Scientist: The starting design is an antibody Fv against an HTH domain-containing protein from Natrialbaceae.

Target: MSDRTRDDETKQFNQEYTDDDFLKAIRECPVASTGEIADAVGCYRKTVLARLGKLEEQGEVGHKKVSGKAKVWYIDDG

Starting design: VH: EVQLVQSGAEVKKPGASVKVSCKASGYNITFYTTHWVRQAPGQGLEWIGGIVILLDDTVYRRKFQGRVTMTADTSTSTVYMELSSLRSEDTAVYYCARISYDYDQTVWGQGTLVTVSS VL: DVQVTQSPSSLSASVGDRVTITCRSSQSVLDDYGVNILSWYLHKPGKAPQLLIYEGSNRASGVPDRFSGSGSGTDFTLTISSLQPEDFATYYCMQDEYTPYTFGQGTKVEIK

The predicted pose of the binder on its target:
């Protein structure tokens, strides 16, 4: 049993996000920009960037820079 | 055009429940969070909670935990908030809102007056 | 919870006046990208809240230039440079960096 509990006072909308939550957002969102993923999972851009950055380091996702700091994410099979 | 249209005013007795609907148009509710905010007479705005439709998840402000349920029906593009065990202090205007995390424009429903009286 | 405190609670002003409202958050709302996760809303009875300012200083679409936001971290200011008849309303700041999202208690701007 997980000993993690939700702490609304110190965390964003949902602190128990899994990698699959972000992968689901990438697969299902129309564009899969960082901001669209943030809106869809209910967490701020900083959380999205940190989690997807980790997945990218592991080879599970990639990104394309669109303009300025804007990124679009995709599943990287390999 | 993005719009949120809420159900009409309700009058309830203490101990009853109310379910307010929030129908969205102009976007797909699956890919946005929807939040509920209320304002009691003479008081400020108070966040109640929100629903993450993509992930089937909800977050409620602690004082409402156990009395509030938020649900969605994507086939009708409608989000619901149900508040049970109503008290007189729950008399308020209840708003739904699409709050943006991507710095997109936030959109609000027109509000629903819920009056709880004996 | 992150407490958000506005000042003043109310004020009286005339059309054309400069109005300043302050908002203080009990914790910094500055994110890792240097963005302040603080918004200002205008609210009139019987109407939905209207977003005026997001990210501390950015005007929302369609909001007139007389509205400006400034500040960072914990201390924020909404300024109305020349008050118009439609600006008599209650103003709220809101932080949404942390759940629960919290609003200031409101500042009622009344005609003098």
């Amino acid at each position: 049993m997980s000993d993690r509990t939700r702490d609304d006072e110190t965390k964003q909308f949902n602190q128990e996000y899994t990698d699959d939550d972000f992968l689901k957002a990438i697969r299902e969102c129309p564009v899969a920009s960082t901001g669209e993923i943030a809106d869809a999972v209910g967490c701020y851009r900083k959380t999205v960037l940190a989690r997807l950055g980790k997945l990218e380091e592991q080879g599970e996702v990639g990104h394309k820079k669109v303009s300025g700091k804007a990124k679009v994410w995709y599943i990287d099979d390999g | 055009e993005v719009q949120l249209v809420q159900s009409g005013a309700e009058v309830k007795k203490p101990g009853a429940s109310v379910k307010v609907s929030c129908k969205a148009s102009g976007y797909n509710i699956t890919f946005y969070t929807t939040h509920w905010v209320r304002q009691a007479p003479g008081q400020g705005l108070e966040w109640i909670g929100g629903i993450v439709i993509l992930l089937d998840d909800t977050v409620y402000r602690r004082k409402f935990q156990g009395r509030v349920t938020m649900t969605a029906d994507t086939s009708t593009s409608t989000v619901y908030m149900e508040l049970s065990s109503l008290r007189s202090e729950d008399t308020a205007v209840y708003y739904c809102a699409r709050i943006s995390y991507d710095y997109d424009q936030t959109v609000w429903g027109q509000g629903t007056l819920v009056t709880v009286s004996s | 919870d992150v407490q958000v405190t506005q000042s003043p609670s109310s004020l009286s002003a005339s059309v054309g006046d400069r109005v300043t409202i302050t908002c203080r958050s009990s914790q910094s709302v500055l994110d890792d990208y240097g963005v302040n996760i603080l918004s200002w809303y205008l609210h009139k009875p019987g109407k939905a809240p209207q977003l005026l300012i997001y990210e501390g200083s950015n005007r929302a679409s369609g909001v007139p230039d007389r509205f400006s936001g400034s500040g960072s971290g914990t201390d924020f200011t909404l300024t109305i440079s020349s008050l118009q008849p439609e600006d008599f309303a209650t103003y709220y700041c809101m932080q949404d960096e942390y759940t629960p999202y919290t609003f200031g208690q409101g500042t009622k701007v009344e005609i003098k």

How does it sit?

Colleague: The structures here are modelled, so every effect on binding is a prediction, not a measurement. Numbering is sequential along each chain, and binder residues carry VH or VL.

VH F31 lies against target E28, C29 and P30, while VH L54 and VH L55 cover a helical surface that includes target D21, K24, A25, A40 and V41. CDR-H3 gathers around target D39, with VH D102 forming a salt bridge to target R45. VL meets target F13, Y44, K46 and L49. This design is the template until a candidate scores above it.

Scientist: What does VH F31E do? The phenylalanine rests on target E28, C29 and P30.

Colleague: Predicted binding is greatly reduced. No reliable pose emerges, so the new contacts are unknown. Trading an aromatic ring for a negative charge near target E28 probably costs packing and adds repulsion.

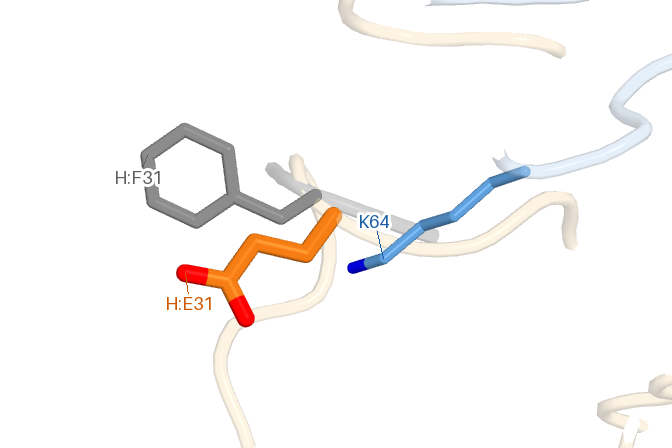
VH F31E with target K64, the old binder overlaid on the new pose, showing the old side chain in gray, the new in orange and the target residue in blue. Here and below, any dashes link polar atoms that lie close in one sampled model; some don't hold up in repeat predictions, and the text doesn't count them.

Scientist: And VH S100D, where the serine only grazes target D39?

Colleague: Predicted binding is about unchanged, so the template stays. The aspartate sits near the like charge of target D39, while a shifted pose gives VL polar contacts with target T10, K11 and Q12. These effects may cancel.

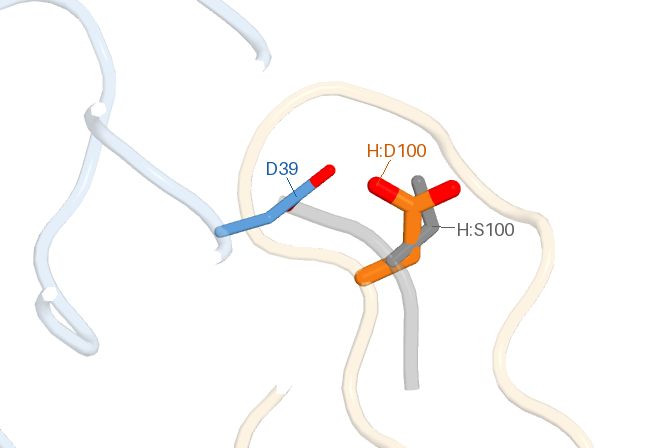
VH S100D with target D39.

Scientist: VH L55 touches target Y17, D21 and V41. What about VH L55Y?

Colleague: That candidate scores far below the template, and its placement is uncertain. A site that accommodates leucine may lack room for a rigid ring.

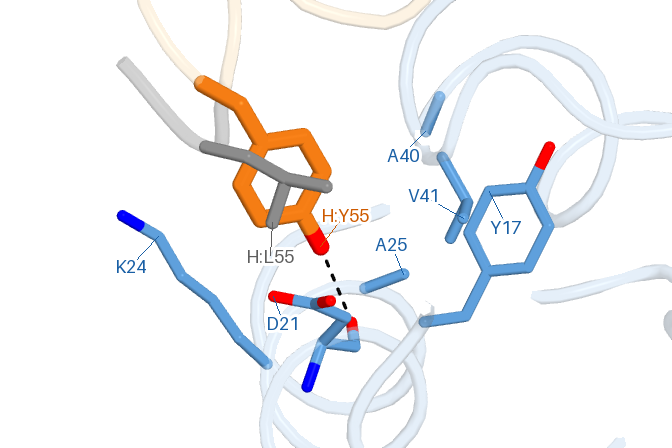
VH L55Y among target Y17, D21, K24 and V41.

Scientist: How does VL T99K fare? The threonine lies against target F13.

Colleague: It is predicted to bind better and becomes the template. The binder shifts, and the lysine rests against target Q15. Its length and charge may suit this polar stretch of an acidic target, though that contact alone hardly explains the gain.

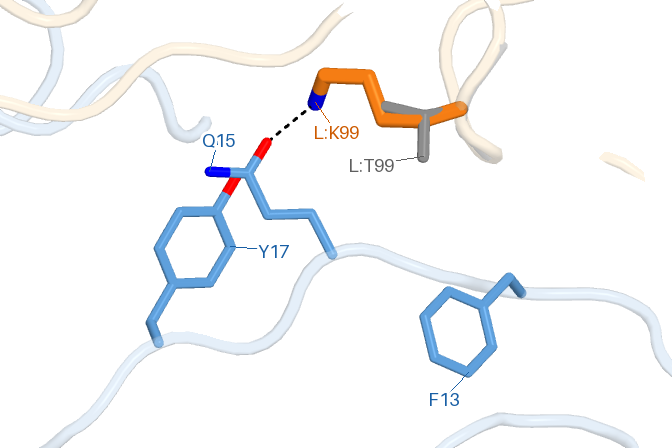
VL T99K with target F13, Q15 and Y17, the old binder overlaid on the new pose.

Scientist: In this template VL Y33 covers target T47 and A50. What happens with VL Y33Q?

Colleague: The predicted effect is negative. Glutamine meets target L49 in a rearranged pose, where VL E97 gains a salt bridge to target K46 but VL D96 loses its hydrogen bond to target Y44. Tyrosine's broad ring probably seats the loop better on this helix.

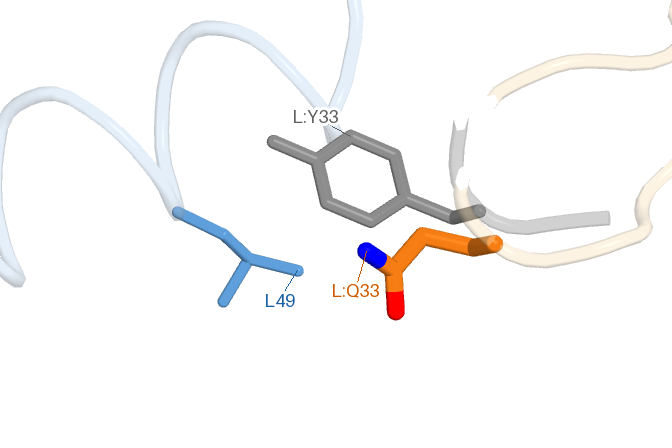
VL Y33Q with target L49, the old binder overlaid on the new pose.

Scientist: What of VH L54Y? That leucine nestles among target K24, A25, E28 and A40.

Colleague: It is expected to hurt badly. There is no dependable pose to inspect, but tyrosine may be too bulky for the nonpolar patch around the two alanines.

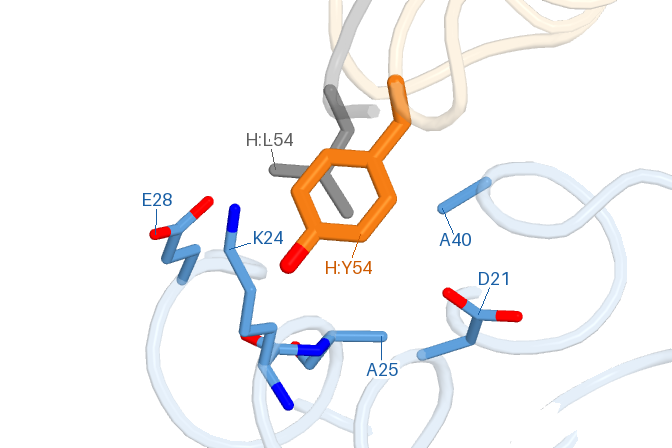
VH L54Y among target K24, A25, E28 and A40.

Scientist: VL D96 hydrogen-bonds to target Y44. How does VL D96Y compare?

Colleague: It scores below the template. The new tyrosine finds no lasting partner, and the binder moves, taking VL Y33 off target T47 and A50. Contacts gained elsewhere apparently cannot make up for that and the lost hydrogen bond.

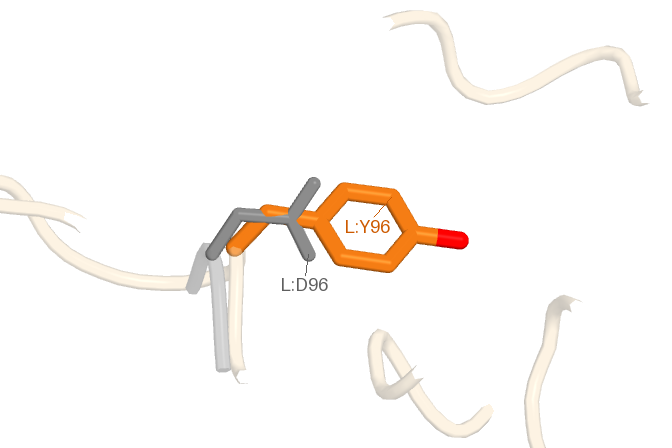
VL D96Y, the old binder overlaid on the new pose, with no target residue near enough to draw.

Scientist: And VH T33I? The threonine's backbone hydrogen-bonds to the backbone of target D39.

Colleague: Predicted binding is reduced. The pose changes, and isoleucine leans on target G42 without that bond. A larger side chain can disturb a backbone interaction by changing how closely the loop approaches, which may be happening here.

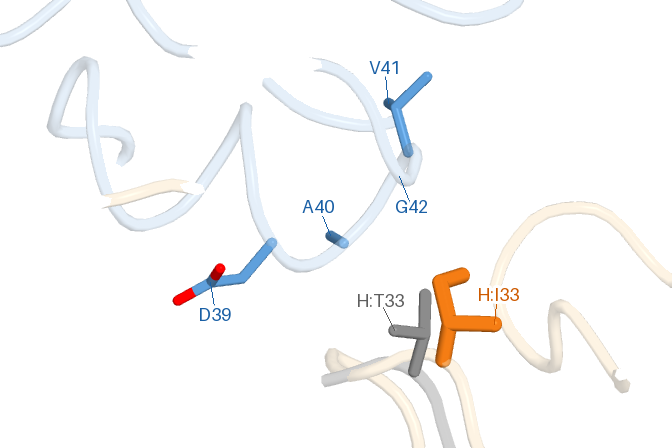
VH T33I with target D39, A40, V41 and G42.

Scientist: VH F31 now contacts target E28, C29, P30 and A40, with a backbone hydrogen bond to that alanine. What does VH F31S do?

Colleague: It is predicted to bind much worse. The binder shifts, and serine only skims the patch. Since serine is uncharged, this suggests that losing the ring is costly even without repulsion.

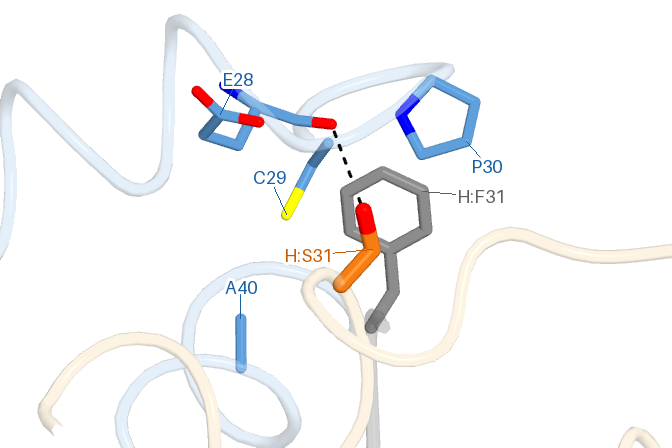
VH F31S with target E28, C29, P30 and A40.

Scientist: What about VH F31H, starting from those same contacts?

Colleague: It is expected to hurt too, though less than serine. In an adjusted pose, histidine keeps the backbone bond and most of the packing, and hydrogen-bonds to the backbone of target E28. A ring seems to preserve part of the fit, with the larger, nonpolar phenylalanine better suited to the target's cysteine and proline.

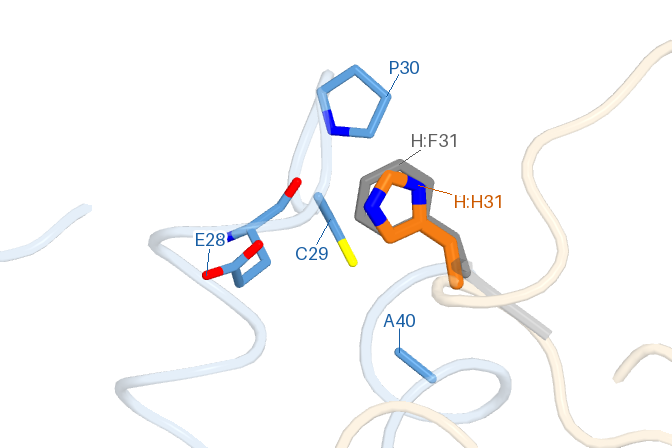
VH F31H with target E28, C29, P30 and A40.

Scientist: VH D57 has no stable target contact in the template. What comes of VH D57R?

Colleague: Predicted binding is improved, and the mutation joins VL T99K in the template. The pose shifts, and arginine forms a salt bridge with target D21. Its reach and positive charge likely put an idle position to use.

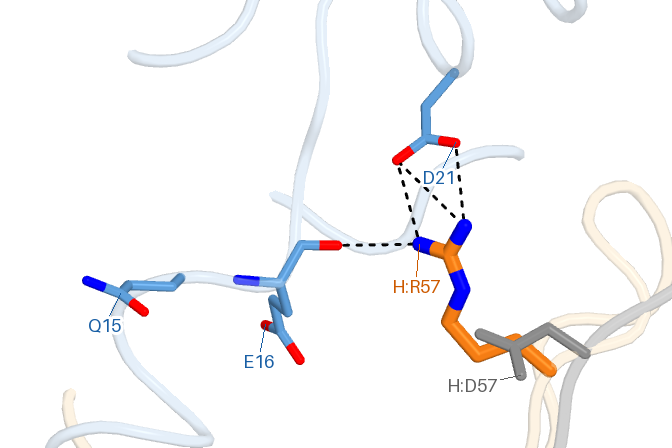
VH D57R with target Q15, E16 and D21.

Scientist: VL I37 sits against target Y44. How does VL I37A do?

Colleague: The predicted effect is positive, so it is carried into the template. Alanine still touches target Y44, and as the binder resettles, VL V35 and VL E55 reach that ring too, while VL K99 gives up a contact it had acquired with target F13. The smaller side chain probably lets its neighbours close around the tyrosine.

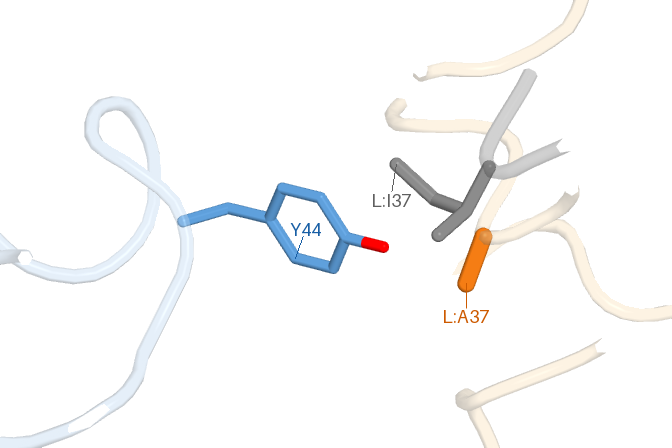
VL I37A with target Y44.

Scientist: And VH L55F, with the leucine now resting on target D21 and V41?

Colleague: It scores far below the template. Phenylalanine keeps both partners and adds target K24, so the contacts alone don't explain the drop. Its flat ring may fit less comfortably than branched leucine.

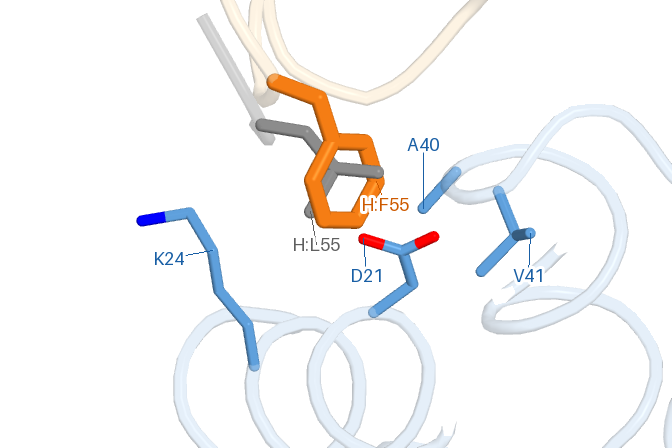
VH L55F with target D21, K24, A40 and V41.

Scientist: VH D104 lies near target D39, another negative charge. What does VH D104E change?

Colleague: Predicted binding is essentially the same, and the template keeps aspartate. Glutamate has no persistent target contact, so the repulsion it removes may be a minor one.

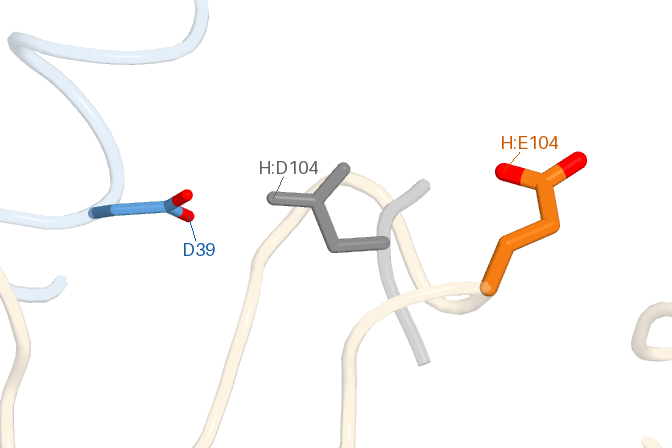
VH D104E with target D39.

Scientist: How does VH L55Y behave on the current template, where leucine meets target D21 and V41?

Colleague: Again the predicted effect is strongly negative. Tyrosine touches both, plus target K24, and hydrogen-bonds to the backbone of target D21. But the binder moves: VL Y33 leaves target K46, and VL K99 loses the salt bridge it has in this template with target E16. As with phenylalanine, aromatic bulk seems a poor fit.

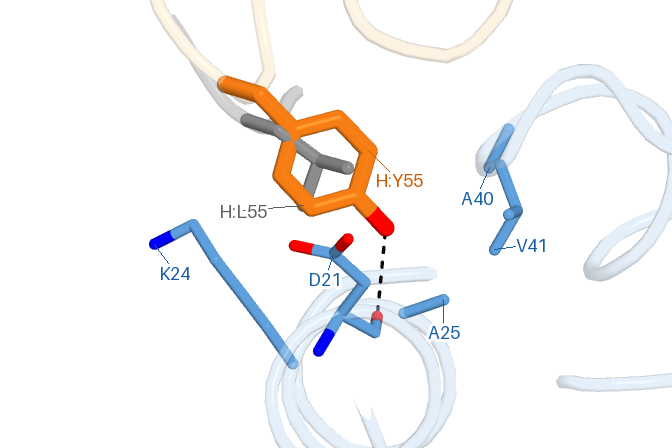
VH L55Y with target D21, K24, A25, A40 and V41.

Scientist: VL Y33 spans target K46, T47 and A50. What about VL Y33D?

Colleague: Predicted binding is sharply reduced. Aspartate merely brushes target L49, and the altered pose loses the salt bridge between VL K99 and target E16. Together with glutamine, this suggests that covering the helix matters more than offering the target's lysine a polar or charged partner.

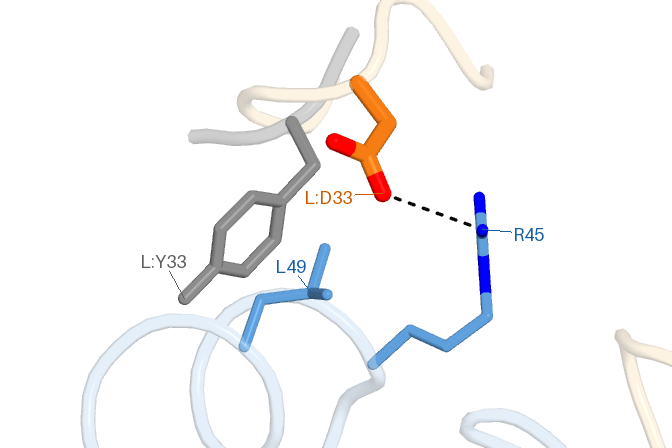
VL Y33D with target R45 and L49, the old binder overlaid on the new pose.

Scientist: VL D96 now both presses against target Y44 and hydrogen-bonds to it. What does VL D96Y do here?

Colleague: It is predicted to bind worse, as before. The new ring hardly reaches target Y44, and the shift pulls VL V35 and VL E55 off it as well. A short hydrogen-bond acceptor seems to help hold this cluster together.

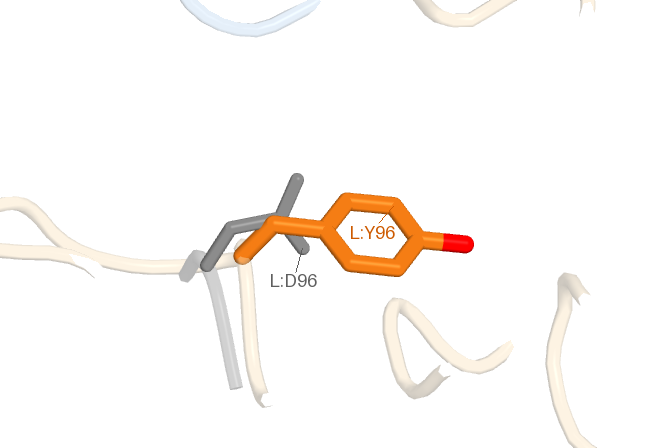
VL D96Y, the old binder overlaid on the new pose, with no target residue within drawing range.

Scientist: And VH Y32S? The tyrosine leans on target D39.

Colleague: It scores about level with the template and is not kept. Serine makes only glancing contact with target D39 and A40, but VH R98 gains a salt bridge to that aspartate, which may offset the lost packing.

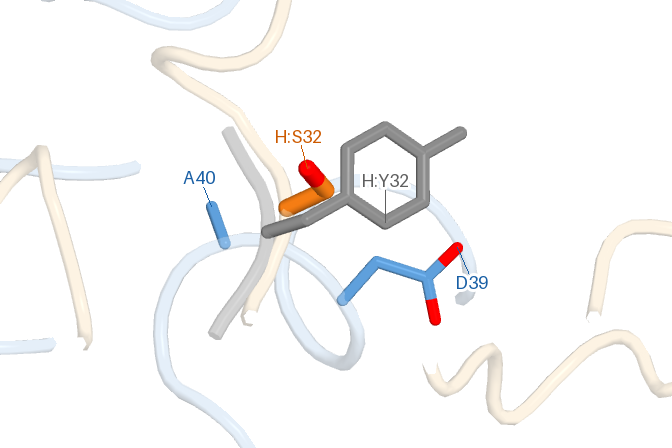
VH Y32S with target D39 and A40.

Scientist: Which design comes out best overall?

Colleague: The one carrying VH D57R and VL I37A/T99K. It is predicted to bind far better than the start, and its interface is modelled with confidence.

Its sequence: VH: EVQLVQSGAEVKKPGASVKVSCKASGYNITFYTTHWVRQAPGQGLEWIGGIVILLDRTVYRRKFQGRVTMTADTSTSTVYMELSSLRSEDTAVYYCARISYDYDQTVWGQGTLVTVSS VL: DVQVTQSPSSLSASVGDRVTITCRSSQSVLDDYGVNALSWYLHKPGKAPQLLIYEGSNRASGVPDRFSGSGSGTDFTLTISSLQPEDFATYYCMQDEYKPYTFGQGTKVEIK

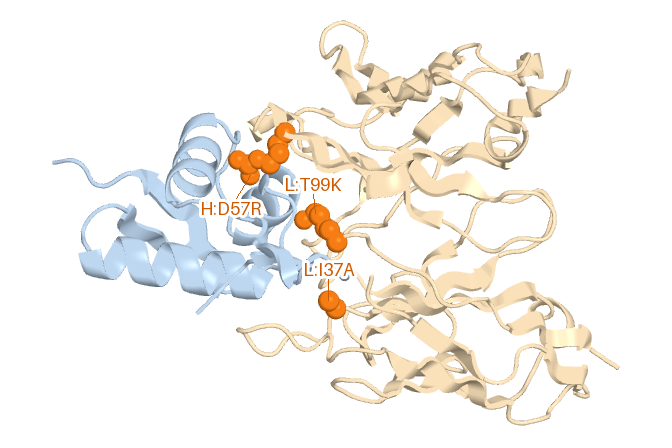
The whole final complex, with the target pale blue, the binder pale orange and the side chains that differ from the start as orange spheres.

Scientist: So what does this target want from a binder?

Colleague: The predictions favor well-fitted nonpolar anchors: phenylalanine at VH 31 against target E28, C29 and P30, and leucines at VH 54 and VH 55 against the helices bearing target A25 and V41. Alongside them, CDR-H3 hydrogen-bonds to target D39 and pairs an aspartate with target R45.

They also favor tyrosine at VL 33 across target K46, T47 and A50, and short side chains around target Y44, with alanine at VL 37 and a hydrogen-bonding aspartate at VL 96. Long, positive side chains suit the target's acidic residues, with VH R57 reaching target D21 and VL K99 reaching target E16.

They argue against aromatic replacements at VH 54, VH 55 and VL 96, smaller polar or acidic ones at VH 31 and VL 33, and isoleucine at VH 33. The single substitutions at VH 32, VH 100 and VH 104 make little predicted difference.